# Swapping residues in a minibinder against an MftR domain protein

The target was an MftR C-terminal domain-containing protein from Actinomycetes.

Target sequence: MNHDSVSGLQWKAFDQEVETMRELLAGLPGELPVLEAVRRAVLGANQYRVGDLAELRMRVSLLAGPVPGLANDDALHYGAWERAVSAYVGRRSGQPADSLYPITVGRVVLAVCCAAYEYWARRADGDLSGYLDAALRSLATGFGYVH

Starting binder: MTREEKIEEALDIAVKAKKIIILKMNSEIPPKDVLGRVFYDLVKEYGKDDVLAMSNEEFREAAAEVVEGLSDEEIDDLYEEAMEQSKFLDWLYS

This is the structural model for those sequences.
């Protein structure tokens, strides 16, 4: 399989995640705190059945993952992911989706998810949903390690 | 539970989960779980957009045809997988 064929498959899965996030955000209860709704949408979009997860793990091991390890950052695909979040945040906050607060949330959510994917891909032994949840909960607490 | 009761429960849950499962599905890699394979077969036969556009009754009938060919062991797996999906949906919208 050549590089273009493999890259196309990785972006297909990435774009499917974005579309699922949009659908979940549109349907989640409106009274949820914004970041909680985002967390649920991300976890829902990354719910993999056992067989799917095993196949994803093998592909990630060969290619350094569909999100982490892509050397040629494609602004179009990452931008669409961030905009799924920032559009939602804009709607909930009454702010333009391209204003500072919504775009900040979108970028930070993508960054913590990328960290979870990278960590998971290197280990190939953990629960992707668990790593995503831990990373998103860390974001929700403002990364408070000290008490 | 009888085979038929398991099928009816699994189909009820499949109707509720249709959008999430199909939007997340990799149409190039067959799922290994039975519930996933039912959706995969439907998408292969009708196309992703057409399955998403089906009414609940249309989808239920199409899915029932796929499920009809499954063994009793596969129906047991389908039921367990559907119940797990139902717990996830309950959490998601709680």
């Amino acid at each position: 399989m050549n590089h273009d064929s493999v890259s196309g498959l990785q972006w297909k899965a990435f774009d499917q995640e974005v579309e699922t996030m949009r659908e979940l955000l549109a349907g989640l209860p409106g009274e949820l705190p914004v970041l909680e709704a985002v967390r649920r949408a991300v976890l829902g979009a990354n719910q993999y059945r056992v067989g799917d997860l095993a196949e994803l793990r093998m592909r990630v091991s060969l290619l350094a993952g569909p999100v982490p390890g892509l050397a040629n950052d494609d602004a179009l695909h990452y931008g669409a992911w961030e905009r799924a979040v920032s559009a939602y945040v804009g709607r909930r906050s009454g702010q333009p989706a391209d204003s500072l607060y919504p775009i900040t949330v979108g970028r930070v959510v993508l960054a913590v998810c990328c960290a979870a994917y990278e960590y998971w891909a290197r280990r190939a032994d953990g629960d992707l949903s668990g790593y995503l949840d831990a990373a998103l909960r860390s974001l929700a607490t403002g990364f408070g390690y000290v008490h | 539970m009888t085979r038929e009761e398991k099928i009816e429960e699994a189909l009820d849950i499949a109707v509720k989960a249709k959008k999430i499962i199909i939007l997340k599905m990799n149409s190039e890699i067959p799922p290994k779980d039975v519930l996933g394979r039912v959706f995969y077969d439907l998408v292969k036969e009708y196309g992703k957009d057409d399955v998403l556009a089906m009414s609940n009754e249309e989808f239920r009938e199409a899915a029932a045809e796929v499920v009809e060919g499954l063994s009793d062991e596969e129906i047991d797996d389908l039921y367990e997988e559907a119940m797990e999906q139902s717990k996830f949906l309950d959490w998601l919208y709680s």

All structures and binding effects here are computed predictions, and experiments might show something different.

## Round 1: p.Lys24Leu/p.Tyr93Met

The swaps p.Lys24Leu/p.Tyr93Met were predicted to be harmful relative to the starting binder, which remained the template, meaning the best design so far. Binder Lys24 had rested against target Ala45 and Tyr48, and binder Tyr93 against target Leu28. The variant could not be placed reliably on the target, and either swap could have been responsible.

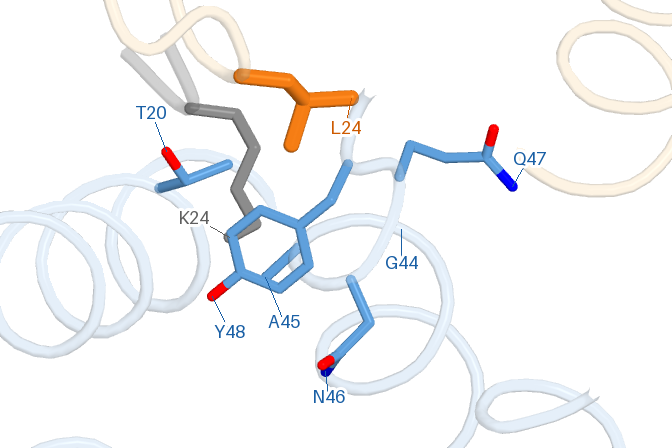
The swap p.Lys24Leu near target Ala45 and Tyr48, with the old side chain gray, the new one orange and target residues blue. Here and below, any dashes link polar atoms that lie close in one sampled model; only those that persist from model to model count as bonds in the text.

## Round 2: p.Asp33Asn

On its own, p.Asp33Asn was expected to hurt. Asp33, in a binder loop, had formed a salt bridge with target Arg49. Asparagine has a similar shape but no charge, so lost attraction may explain why no dependable binding arrangement emerged. The template stayed.

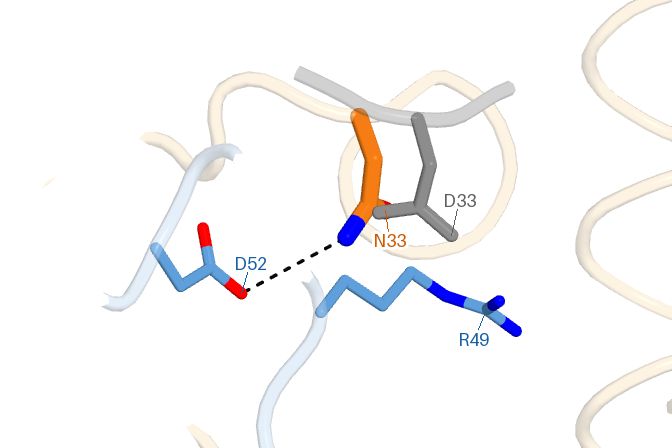
The swap p.Asp33Asn beside target Arg49 and Asp52.

## Round 3: p.Asn26Asp

The swap p.Asn26Asp was predicted to be helpful, and it entered the template. The binder's loop asparagine had only grazed target Gln16, whereas aspartate formed salt bridges with target Lys12 and Arg59. A negative charge probably suited this basic patch. Elsewhere, binder Glu28 lost its bridge to target Lys12, while binder Leu35 and Gln85 gained contacts with target Arg49.

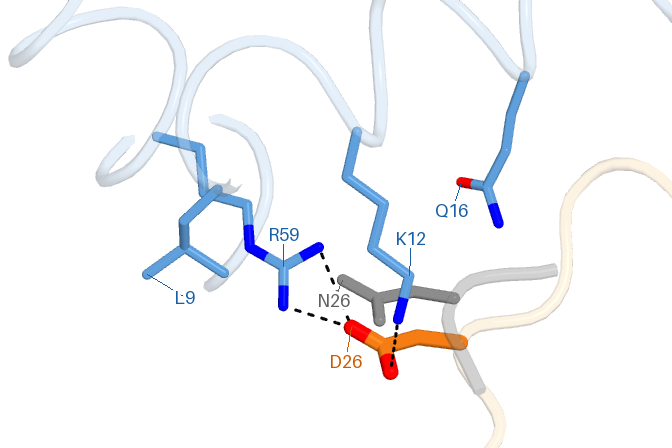
The swap p.Asn26Asp among target Lys12, Gln16 and Arg59.

## Round 4: p.Leu23Ala/p.Ser94Glu

Together, p.Leu23Ala/p.Ser94Glu were expected to hurt badly and were dropped. Leu23, in the binder's first helix, had covered target Glu19, Thr20 and Glu23, while the binder's terminal Ser94 hydrogen-bonded to target Arg40. The variant's placement was uncertain. Alanine may have been too small to preserve the packing, although its effect was not isolated.

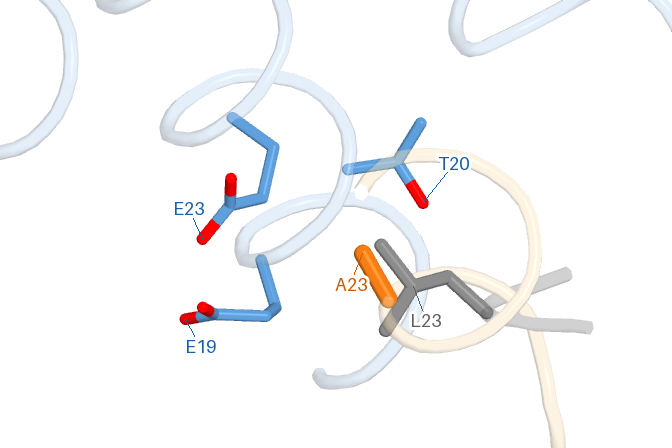
The swap p.Leu23Ala opposite target Glu19, Thr20 and Glu23.

## Round 5: p.Leu23Met/p.Ser94Arg

The pair p.Leu23Met/p.Ser94Arg was predicted to be harmless but no real gain, so the template stood. Binder Met23, long and nonpolar, retained leucine's contacts with target Thr20 and Glu23. Binder Arg94 traded serine's hydrogen bonds to target Arg40 for a salt bridge with target Asp133, but sat near target Arg39 and Arg137. Attraction and repulsion may have roughly cancelled.

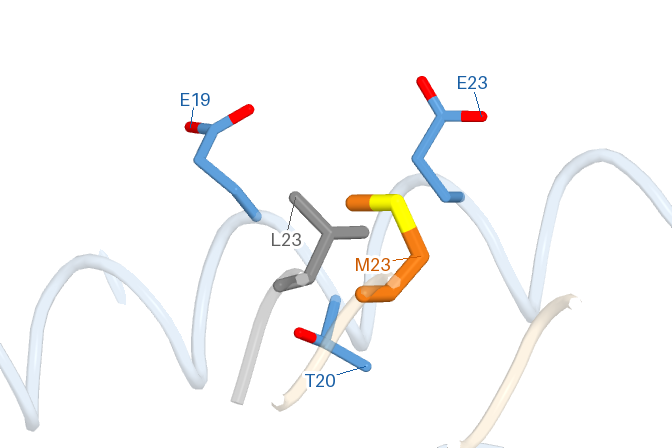
The swap p.Leu23Met with target Glu19, Thr20 and Glu23.

## Round 6: p.Ile20Val

Shortening a first-helix side chain with p.Ile20Val was predicted to be harmful, and the template was unchanged. Binder Ile20 had nestled against target Leu24, but valine only brushed target Leu24, Gly44 and Gln47. Binder Leu35 also lost contact with target Arg49. In this background, having one carbon fewer apparently loosened the fit.

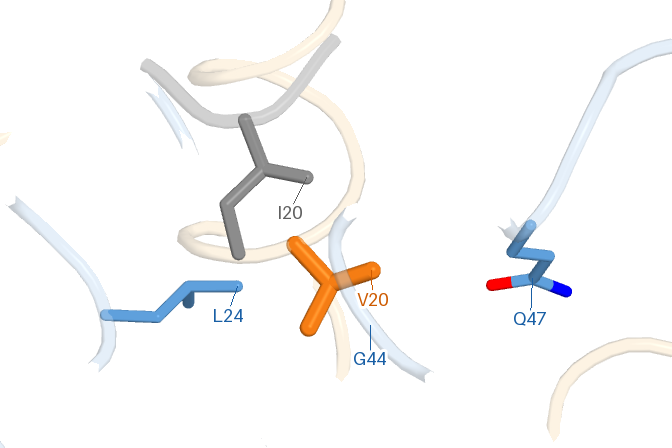
The swap p.Ile20Val near target Leu24, Gly44 and Gln47.

## Round 7: p.Leu35Trp/p.Leu92Ile/p.Tyr93Phe

The combination p.Leu35Trp/p.Leu92Ile/p.Tyr93Phe was expected to hurt severely and was set aside. Binder Leu35 had touched target Arg49. In the binder's fifth helix, Leu92 had met target Leu28 and Arg40, and its neighbor Tyr93 had met target Gly27 and Leu28. All the replacements were hydrophobic, suggesting that shape mattered, but no trustworthy complex emerged to show which one fitted poorly.

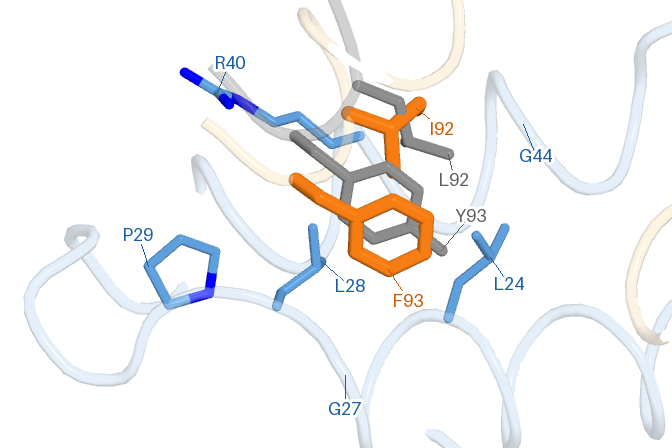
The swaps p.Leu92Ile/p.Tyr93Phe near target Gly27, Leu28 and Arg40.

## Round 8: p.Pro31Lys/p.Phe88Ser/p.Leu92Lys

As a set, p.Pro31Lys/p.Phe88Ser/p.Leu92Lys were predicted to be very harmful, and none was kept. The binder's loop residue Pro31 had no consistent partner, but its Phe88 had lain against target Gly44 and Gln47, and its Leu92 against target Leu28 and Arg40. Making that nonpolar helix face polar plausibly contributed to the variant's uncertain placement.

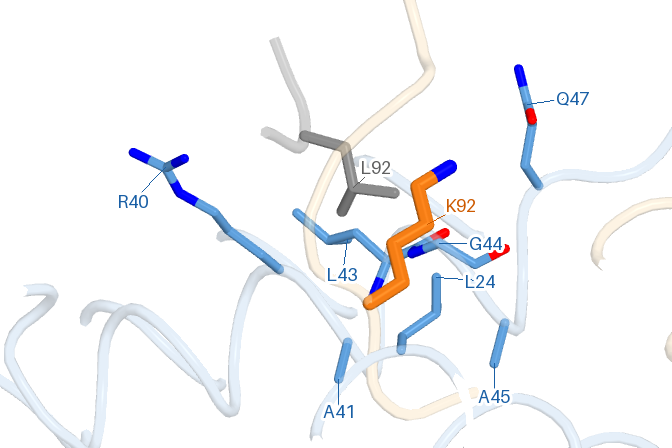
The swap p.Leu92Lys, overlaid on the earlier design's pose, near target Leu24, Arg40 and Gly44.

## Round 9: p.Glu28Asp/p.Phe88Asp

Introducing p.Glu28Asp/p.Phe88Asp was expected to hurt greatly, so the template held. Binder Glu28, in a loop, had only skimmed target Lys12, whereas binder Phe88 covered target Gly44 and Gln47. Glycine leaves backbone exposed for a ring to lie on, a role that small, charged aspartate fills poorly. That made position 88 the likelier culprit, though the variant had no reliable placement to inspect.

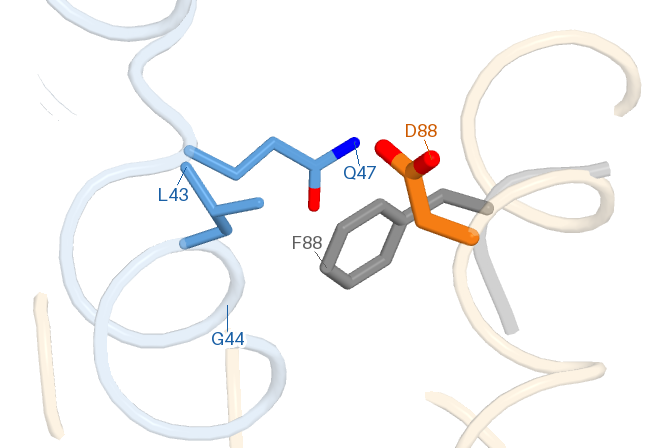
The swap p.Phe88Asp, overlaid on the earlier design's pose, beside target Leu43, Gly44 and Gln47.

## Round 10: p.Met25Val/p.Pro30Lys

The loop swaps p.Met25Val/p.Pro30Lys were expected to help, and both were carried forward. Binder Met25 had made a backbone hydrogen bond to target Gln16, which valine scarcely reached. Neither proline nor lysine at binder position 30 held a steady contact, and binder Lys24 lost its packing against target Thr20. The contacts did not explain the gain.

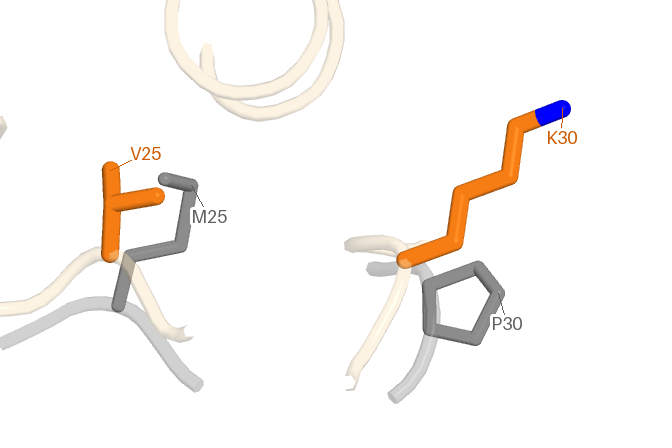
The swaps p.Met25Val/p.Pro30Lys, with no target residue close enough to draw.

## Round 11: p.Lys19Leu/p.Ile20Val

In the first helix, p.Lys19Leu/p.Ile20Val were predicted to be helpful and joined the template. Binder Lys19 had formed a salt bridge with target Glu23. Leucine gave that up but lay against both target Glu23 and Leu24, while binder Val20 kept isoleucine's contact with target Leu24. Binder Leu23 and Ile29 gained packing against target Thr20 and Val50, respectively, and binder Lys24 hydrogen-bonded to the backbone of target Tyr48.

Valine alone had fared worse in round 6. The neighboring leucine, or the intervening loop swaps, may have changed how it fitted.

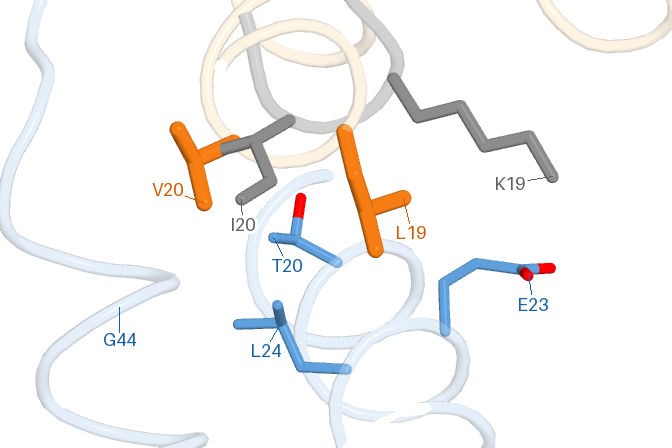
The swaps p.Lys19Leu/p.Ile20Val with target Thr20, Glu23, Leu24 and Gly44.

## Round 12: p.Glu28Asp

Tried alone, p.Glu28Asp was expected to help and became part of the template. Neither acid at this binder loop position touched the target consistently, so the contacts offered no explanation. The result did add to the suspicion that losing binder Phe88 had driven the setback in round 9.

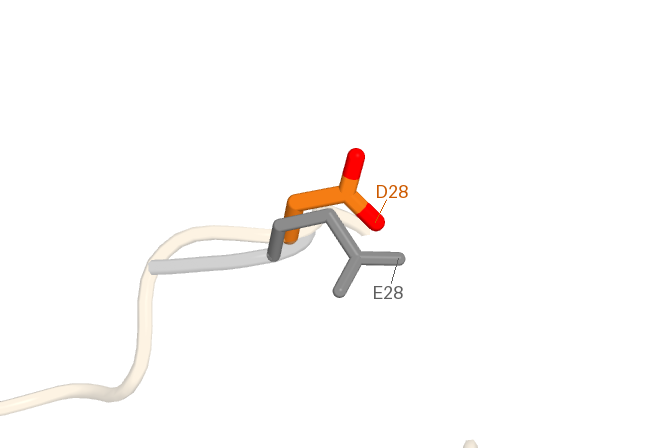
The swap p.Glu28Asp, with no target residue within drawing range.

## Round 13: p.Leu23Ile/p.Asp33Gly

The pair p.Leu23Ile/p.Asp33Gly was predicted to be strongly harmful and was discarded. Binder Leu23 had leaned on target Glu19 and Thr20, with a backbone hydrogen bond to target Gln16. Binder Asp33 by then touched and hydrogen-bonded to target Tyr48. The variant found no convincing position. Isoleucine's branching near the backbone, glycine's missing side chain, or both could have been responsible.

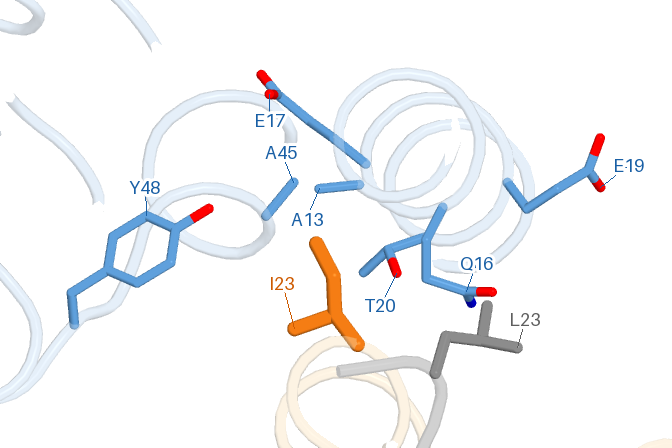
The swap p.Leu23Ile near target Gln16, Glu19 and Thr20.

## Round 14: p.Ile21Val/p.Pro31Asp

Combining p.Ile21Val/p.Pro31Asp was expected to hurt substantially, leaving the template as it was. Binder Ile21 had pressed against target Tyr48, and binder Pro31 had come to rest on target Val50. Shrinking one side chain and charging the other may have undermined packing on this target loop, but the new complex was too uncertain to tell.

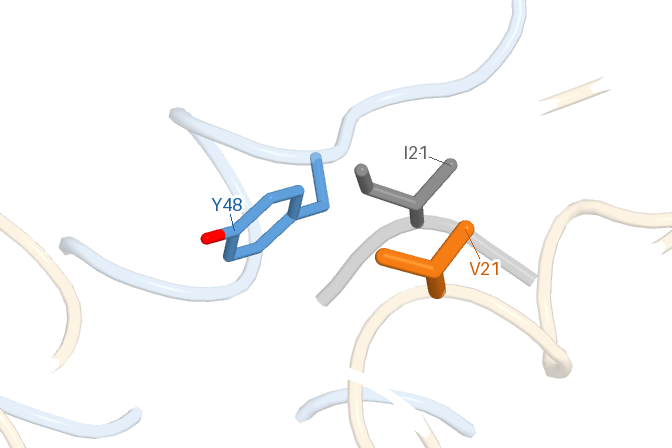
The swap p.Ile21Val beside target Tyr48.

## Round 15: p.Val15Glu/p.Ile22Gly/p.Ala53Asp

The swaps p.Val15Glu/p.Ile22Gly/p.Ala53Asp were predicted to be helpful and were all adopted. Positions 15 and 22 lay in the binder's first helix and position 53 in its third. None had a lasting target contact before or after, so the gain went unexplained and could not be assigned to one swap.

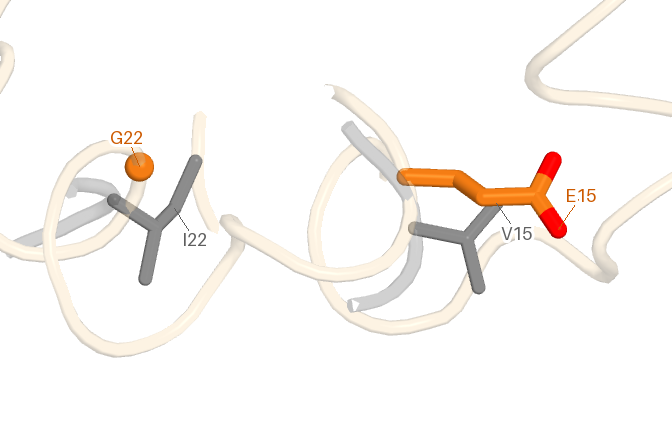
The swaps p.Val15Glu/p.Ile22Gly, with no target residue near enough to show.

## What the predictions favored

The round 15 design was the best overall, with a confidently modelled interface, and was predicted to be far better than the start. It carried p.Val15Glu/p.Lys19Leu/p.Ile20Val/p.Ile22Gly/p.Met25Val/p.Asn26Asp/p.Glu28Asp/p.Pro30Lys/p.Ala53Asp.

Final binder: MTREEKIEEALDIAEKAKLVIGLKVDSDIKPKDVLGRVFYDLVKEYGKDDVLDMSNEEFREAAAEVVEGLSDEEIDDLYEEAMEQSKFLDWLYS

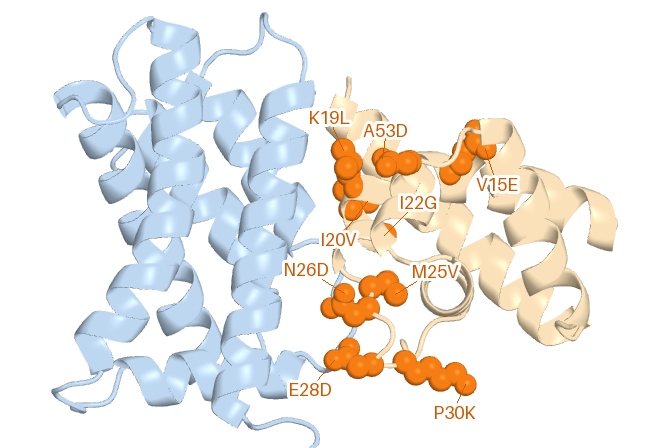
The whole final complex, with the target pale blue, the binder pale orange and side chains that differ from the start as orange spheres.

The predictions favored nonpolar packing from two binder helices. In the first, Leu19, Val20 and Leu23 covered the target helix around Glu23 and Leu24, while the binder's Ile21 and long Lys24 met target Tyr48. In the fifth, bulky Phe88, Trp91, Leu92 and Tyr93 spanned target Leu28, Arg40, Leu43, Gly44 and Gln47.

In the binder's loop, they favored short acids. The clearest case was Asp26, which paired with target Lys12. Binder Asp28 finally did so too, despite nearby target Asp4, and binder Asp33 hydrogen-bonded to target Tyr48. The loop's nonpolar Ile29 and Pro31 covered target Val50.

The predictions argued against neutralizing binder Asp33, and accepted the smaller Val20 only alongside other swaps. On the less direct evidence of combined swaps, they also disfavored polar residues at binder positions 88 and 92, alanine or isoleucine at 23, and disturbing the side chains that held target Tyr48 and Val50.